A binder at this site had to solve two chemical problems at once. The target, an acylphosphatase from Bacteroidota, presented the edge of a β-strand, whose backbone amides and carbonyls call for hydrogen bonds in exact register. Beside it lay a helix bearing both positive and negative charges, which are costly to cover without suitable partners. The binder was a nanobody of 122 residues, numbered here sequentially along the chain, as is the target. All structures and effects on binding below came from a prediction model, so they are presumably reasonable guesses, but none was measured.

Target sequence: MTALQITISGRVQGVGFRYYIFRAAQELRIKGIIKNLPDGKVYIEAEGDPQNIEIFLEKCREGPPLAYVTHIHITECLPSGYNDFRVAYGY

Starting nanobody: EVQLQASGGGLVQAGGSLRLSCAASGSSFRIYVMAWYRQSPGKERELVAKSTYGINSYADSVKGRFTISNDAAKNTVDLQMNSLKPEDTAVYYCNAQAAYYGRGTIDIIIVWGQGTQVTVSS

Here is the predicted structure of the unmutated complex.
Amino acid sequence: MTALQITISGRVQGVGFRYYIFRAAQELRIKGIIKNLPDGKVYIEAEGDPQNIEIFLEKCREGPPLAYVTHIHITECLPSGYNDFRVAYGY
Amino acid sequence: EVQLQASGGGLVQAGGSLRLSCAASGSSFRIYVMAWYRQSPGKERELVAKSTYGINSYADSVKGRFTISNDAAKNTVDLQMNSLKPEDTAVYYCNAQAAYYGRGTIDIIIVWGQGTQVTVSS
Repeated sequence: MTALQITISGRVQGVGFRYYIFRAAQELRIKGIIKNLPDGKVYIEAEGDPQNIEIFLEKCREGPPLAYVTHIHITECLPSGYNDFRVAYGY
Repeated sequence: EVQLQASGGGLVQAGGSLRLSCAASGSSFRIYVMAWYRQSPGKERELVAKSTYGINSYADSVKGRFTISNDAAKNTVDLQMNSLKPEDTAVYYCNAQAAYYGRGTIDIIIVWGQGTQVTVSS
């Protein structure tokens, strides 16, 4: 079980990013949460199998076709014990 | 900060060859992905070739004709383009991903170079 906090910068809000990542999380059995931040970034907490987390990060780097990712900040963390992957409200 | 410089574009007849080169300069850090994308007028940018830790992959439309290679000592990646077709006409962009490792953190920077025009005449 690998658990990460991920902050994504670039043209990443208003381009379908959260739903793109939500679909990837379902396919890869990643648990956690994704939300837009007030400064225009996207924040993710993700936990799952190490190999699937690696593939999930590839999806984060690519983004949907209208996205333009410039920077990803990753912090390793202890698992929070999420039961599903959810898109959070706000912003 | 890392900067990318792409070169080697130009005009070539169908069936010809070109070699594109992308050089990284700036602050020293580890580059682990280098890629070539292209964009034709009116279309979205598409991946052409990618090298991740020396493992290469290609778009189906260029397999067997294009070869990506890298020189880690020079921080360069080249795209050898053979058997060029008019549909290969596009602006070609190089892209790099670099990682910075801290205590329990990883920062991935994605950098794009300026494009170089490739024009293939029939």

In the starting model, the nanobody's CDR3 ran antiparallel to the target strand. Binder G104, I106, I108 and I110 made backbone hydrogen bonds with target E76, I74, I72 and T70, respectively. Between them, binder T105, D107 and I109 met the target's H71 and H73. Binder Q97 and I108 reached R61 on the target helix, while framework residues E44 and W112 rested against target P65 and Y68. Each mutant carried a single swap made on the best design so far.

## Mutant 1: D107E

The way I see it, D107E in CDR3 was a predicted loss for binding. The aspartate had lain against target H71 and H73 and hydrogen-bonded to both. With glutamate, the model found no reliable placement for the nanobody. The charge was unchanged, so I suspect that the extra methylene carried the carboxylate past the spot where it could engage both imidazoles.

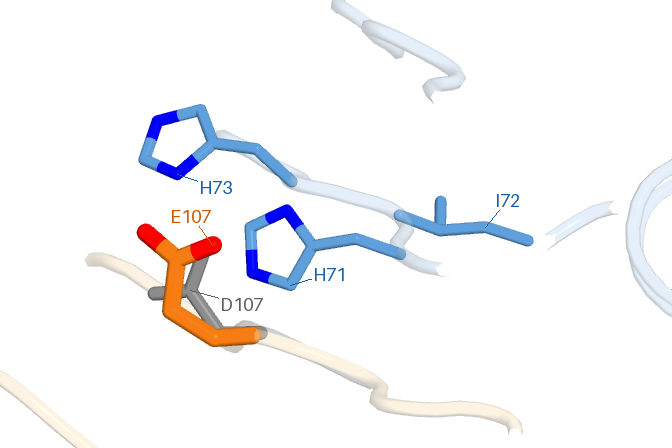
D107E near target H71, I72 and H73, with the old side chain gray, the new one orange and the target's residues blue. Dashes in these pictures mark polar contacts in a single prediction; the text goes by what most predictions agree on, which may be fewer bonds.

## Mutant 2: I109L

Modeling suggested that, upon I109L in CDR3, the binder kept about the same affinity for the target. Leucine leaned against target H71 just as isoleucine had. The two are equally large and nonpolar, and this contact apparently did not depend on where the side chain branched. The starting design remained the best so far.

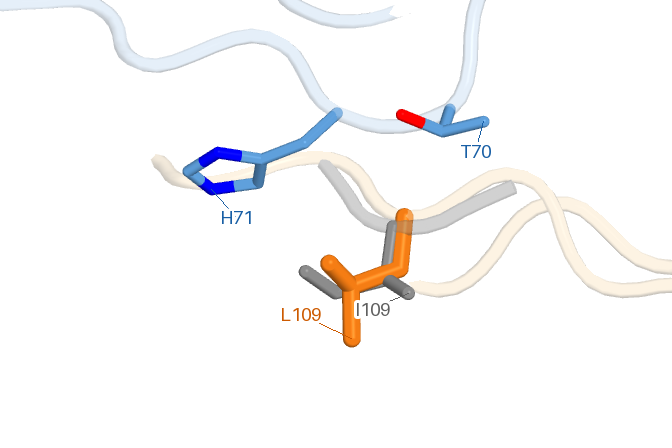
I109L beside target T70 and H71.

## Mutant 3: I110D

Flag on I110D in CDR3: possible large affinity loss in the prediction. Isoleucine had covered target V69, T70 and I72 while its backbone paired with T70. The aspartate mutant gave no trustworthy complex. A carboxylate pressed against that largely nonpolar patch would shed water with little in return, and aspartate is also a poor strand former.

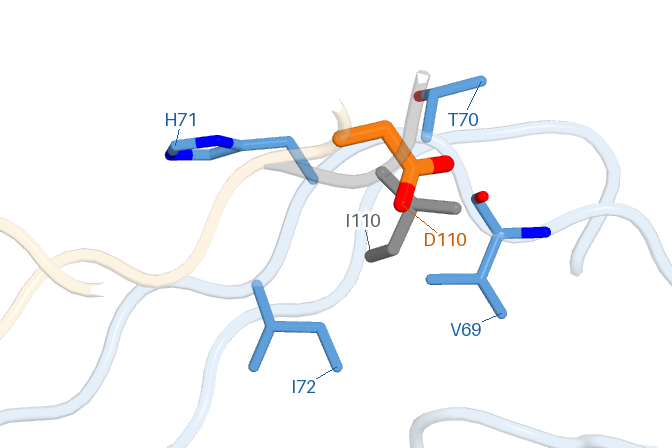
I110D with target V69, T70, H71 and I72.

## Mutant 4: I106V

The way I see it, I106V in CDR3 was a non-event for predicted binding. Valine preserved the backbone pairing with target I74 but gave up the side-chain contact that isoleucine had made there. That contact was evidently dispensable, at least with another nonpolar, β-branched residue holding the strand in shape. The swap was not kept.

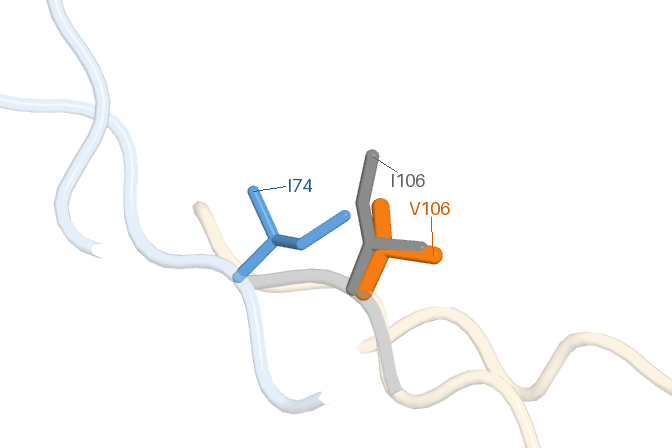
I106V opposite target I74.

## Mutant 5: D107N

Modeling suggested that, upon D107N, the binder lost affinity for the target. The aspartate's hydrogen bonds to target H71 and H73 gave way to a complex too uncertain to interpret. Asparagine has nearly the same shape, but it is neutral and trades an acceptor oxygen for a donor group. Taken with glutamate, this implied that the histidines favored both the carboxylate and its short reach.

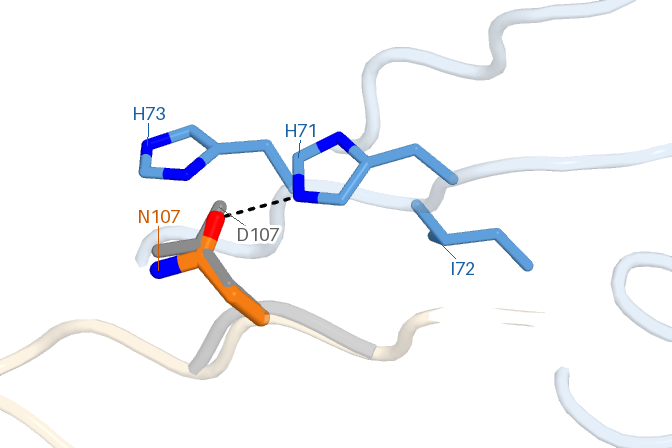
D107N alongside target H71, I72 and H73.

## Mutant 6: I110Q

Flag on I110Q: possible steep drop in predicted affinity. Where isoleucine had nestled against target V69, T70 and I72, glutamine left the model unable to settle on a binding mode. Since a neutral amide also fared badly, the aspartate's charge was probably not the whole problem. Losing the hydrophobic cover was a likelier common cause.

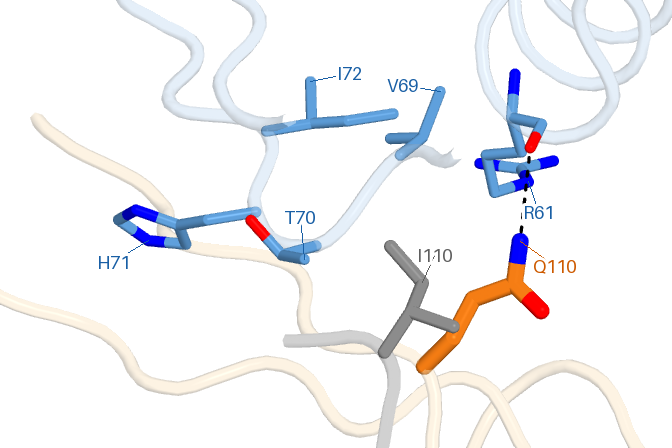
I110Q among target R61, V69, T70, H71 and I72.

## Mutant 7: D107W

The way I see it, D107W was a heavy loss for computed binding, larger than with either earlier swap here. No dependable arrangement of the two proteins emerged. An indole can stack with histidine, but it could not reproduce the aspartate's acceptor role toward target H71 and H73, and its bulk may have crowded the paired strands.

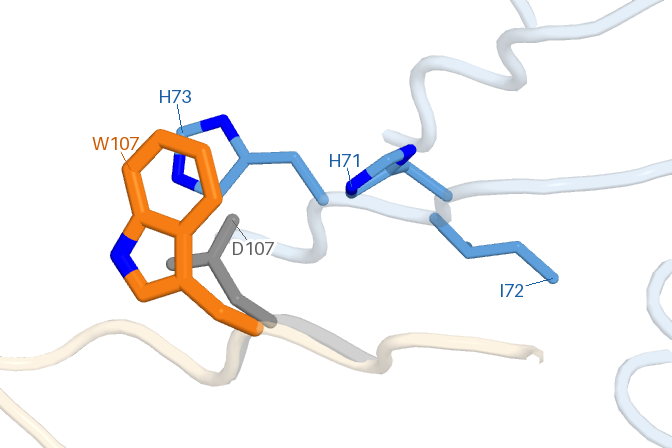
D107W next to target H71, I72 and H73.

## Mutant 8: Y101P

Modeling suggested that, upon Y101P in CDR3, the binder's affinity was essentially unchanged. Neither tyrosine nor proline made a lasting contact with the target. Proline restricts the backbone and removes an amide hydrogen, but this position preceded the paired stretch and seemed able to absorb that. The starting design stayed the best so far.

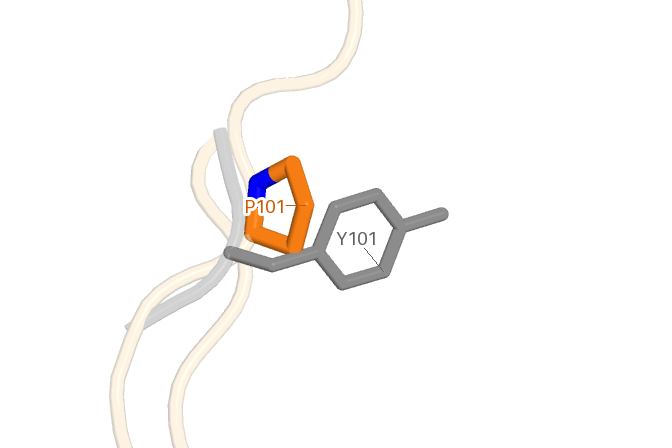
Y101P, with no target residue near enough to be drawn.

## Mutant 9: T52E

Flag on T52E in CDR2: possible affinity gain, as modeled. Threonine had made no consistent contact with the target, whereas glutamate just grazed target R61. A longer, negatively charged side chain near that guanidinium offered a plausible electrostatic benefit, although so light a touch left the explanation tentative. T52E was carried forward in the new best design so far.

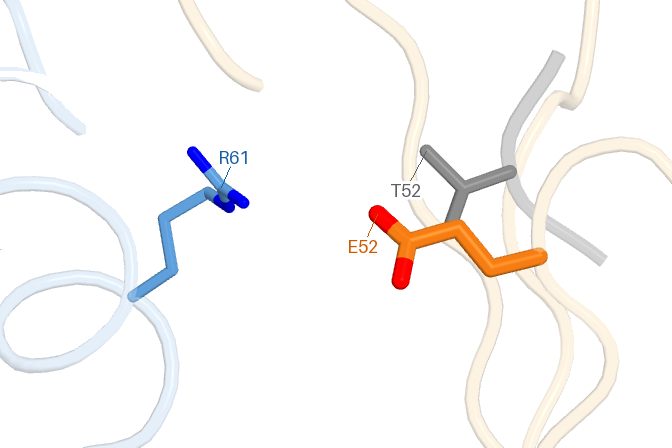
T52E near target R61.

## Mutant 10: I106N

The way I see it, I106N was a major loss for predicted binding. Isoleucine had engaged target I74 through both backbone and side chain, and with asparagine the model could not dock the nanobody convincingly. Valine had already lost the side-chain contact at no apparent cost, so that alone would not explain it. More likely, a polar residue with low strand propensity unsettled the backbone pairing.

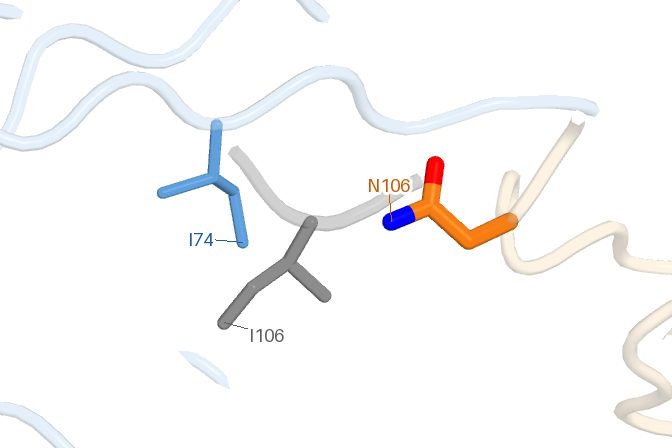
I106N by target I74, with the mutant laid onto the earlier design's pose.

## Mutant 11: I110F

Modeling suggested that, upon I110F, the binder retained roughly the same affinity. In the T52E background, isoleucine contacted target V69 and T70. Phenylalanine kept those contacts and the backbone bond to T70, and extended to target R61 and I72. Binder Q97 also settled against R61.

In exchange, binder E44 came off target P65, and binder R45 lost a hydrogen bond to the backbone of target A67. The ring seemed to suit the patch, with its new contacts offset by those lost from the framework. Isoleucine stayed.

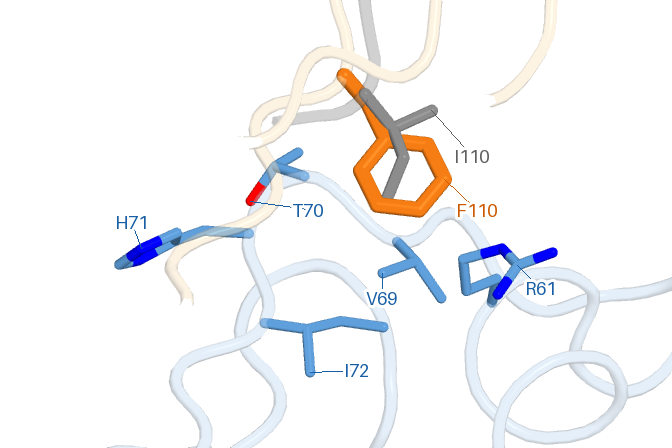
I110F with target R61, V69, T70, H71 and I72.

## Mutant 12: I110Q with E52 present

Flag on I110Q, this time in the T52E background: possible loss of modeled affinity. Here there was a complex to inspect. Glutamine kept the backbone bond to target T70, lay against target Y68, and hydrogen-bonded to both Y68 and the backbone of V69. However, isoleucine's nonpolar contacts with V69 and T70 were gone.

Binder E44, R45 and Q97 also lost their respective links to target P65, A67 and R61. The new hydrogen bonds apparently did not make up for the lost packing and the loosening around it.

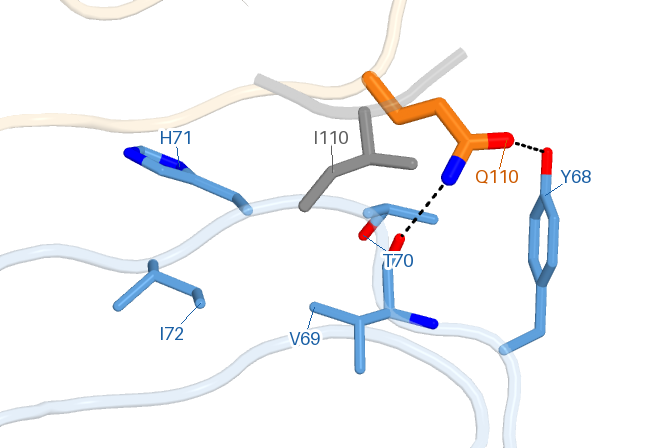
I110Q along target Y68, V69, T70, H71 and I72.

## Mutant 13: I110N

The way I see it, I110N was a loss for binding in the model. Isoleucine's contacts with target V69 and T70 were replaced by no clearly defined interface. Asparagine resembled aspartate and glutamine in offering polar atoms to a patch that seemed to prefer hydrocarbon, and it would also have favored the strand less than isoleucine did.

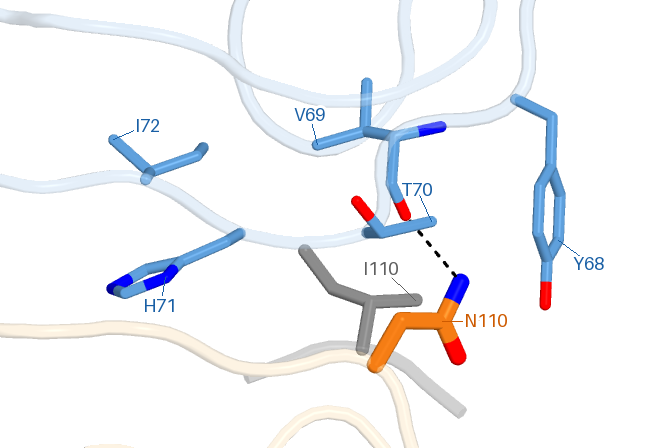
I110N facing target Y68, V69, T70, H71 and I72.

## Mutant 14: T105I

Modeling suggested that, upon T105I in CDR3, the binder lost much of its affinity. Threonine had rested on target H73, and the isoleucine mutant could not be positioned with any certainty. Both residues are β-branched, so strand propensity was an unlikely culprit. The added bulk or the missing hydroxyl may have mattered, but the contacts did not reveal which.

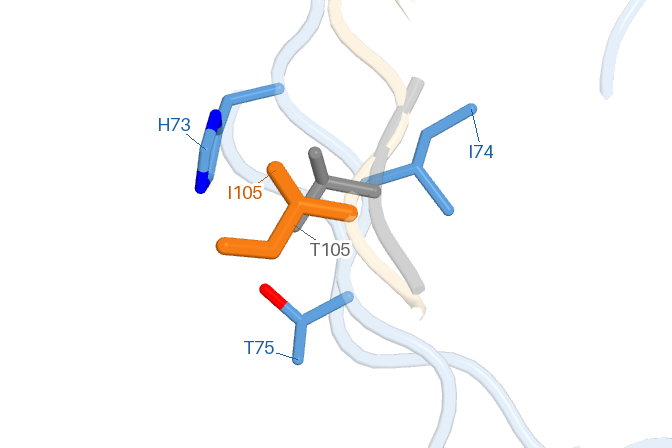
T105I close to target H73, I74 and T75.

## Mutant 15: I110A

Flag on I110A: possible affinity loss, by prediction. Alanine removed most of the side chain that had met target V69 and T70, and the binding mode became uncertain. Because this swap added no polar group, it suggested that simply being nonpolar was insufficient. The position seemed to need enough bulk to cover the patch, as isoleucine and phenylalanine had.

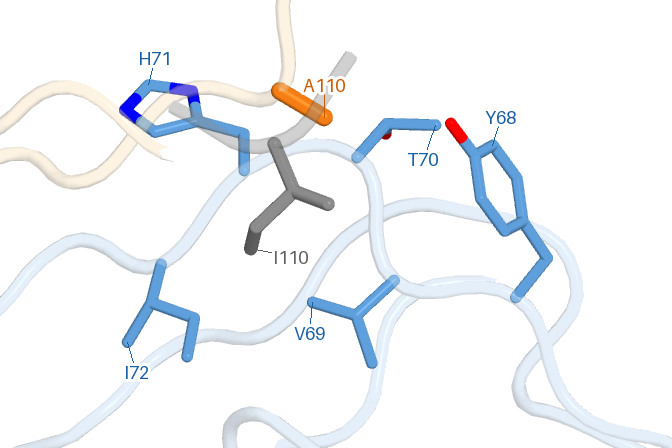
I110A across from target Y68, V69, T70, H71 and I72.

## Mutant 16: R30S

The way I see it, R30S in CDR1 was a predicted gain for binding. Neither arginine nor serine touched the target consistently, so the contacts did not explain the result. Removing a positive charge might have eased the approach to target R61, or the loop might have shifted, but both ideas are speculation. R30S joined T52E in the best design so far.

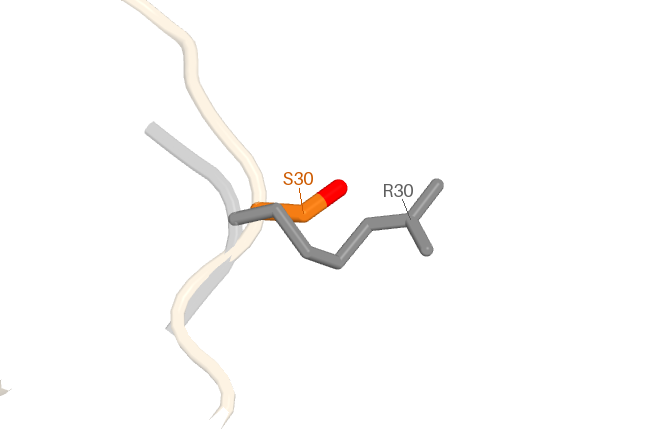
R30S, with no target residue within drawing range.

## Mutant 17: Y32F

Modeling suggested that, upon Y32F in CDR1, the binder gained affinity for the target. Tyrosine had only brushed target R61, whereas phenylalanine sat firmly against it. Elsewhere, binder R45 formed a salt bridge with target E62. Dropping the hydroxyl may have let the ring approach the arginine without the cost of desolvating a polar group, seating the nanobody better on the helix. The swap was kept.

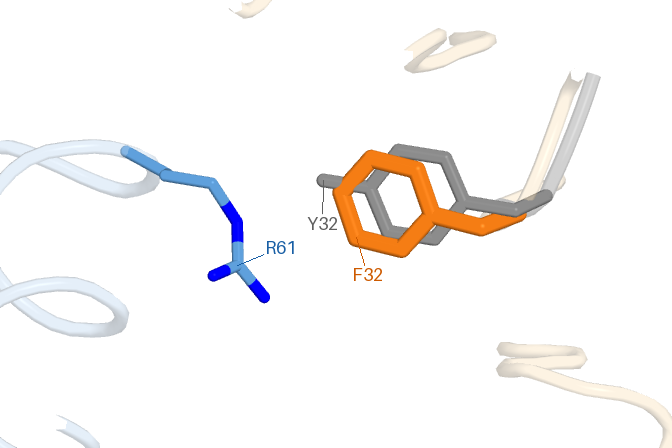
Y32F beside target R61.

## The final design

The best design overall combined R30S, Y32F and T52E. It was predicted to bind far better than the starting nanobody, and its modeled interface was confident.

Final nanobody: EVQLQASGGGLVQAGGSLRLSCAASGSSFSIFVMAWYRQSPGKERELVAKSEYGINSYADSVKGRFTISNDAAKNTVDLQMNSLKPEDTAVYYCNAQAAYYGRGTIDIIIVWGQGTQVTVSS

CDR3 was unchanged, and the swaps that made contact both faced the target helix. Binder F32 lay against target R61, and binder E52 now formed a salt bridge with it, despite sitting near the like charge of target E58. From the framework, Y37 and R45 engaged target E62, with R45 also hydrogen-bonding to the backbone of E62, P65 and A67.

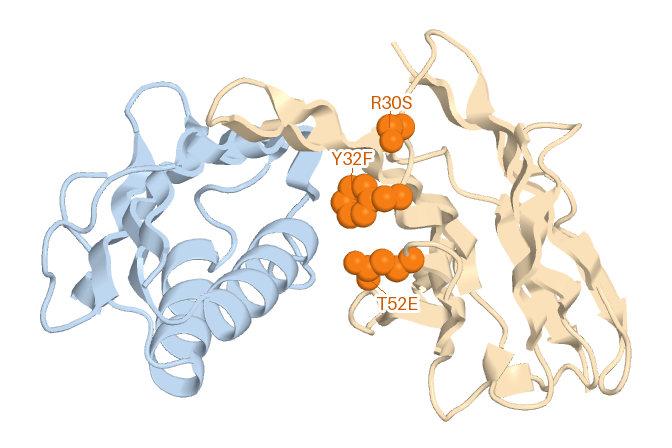
The whole final complex, with the target pale blue, the binder pale orange and the side chains that differ from the start as orange spheres.

## What this target wants

The predictions favored a CDR3 strand paired with target T70, I72, I74 and E76. Along it, they preferred aspartate at binder 107 for target H71 and H73, threonine at 105, and a large hydrophobic residue, isoleucine or phenylalanine, at 110. Isoleucine or valine served at 106, and isoleucine or leucine at 109. Binder Q97, I108, W112 and the framework contacts also carried the modeled interface, but were never varied.

Around target R61, the predictions favored phenylalanine at binder 32 and glutamate at 52. They also preferred serine to arginine at 30, for unclear reasons. They argued against lengthening, neutralizing or enlarging D107, against polar or very small residues at 110, and against asparagine at 106 or isoleucine at 105.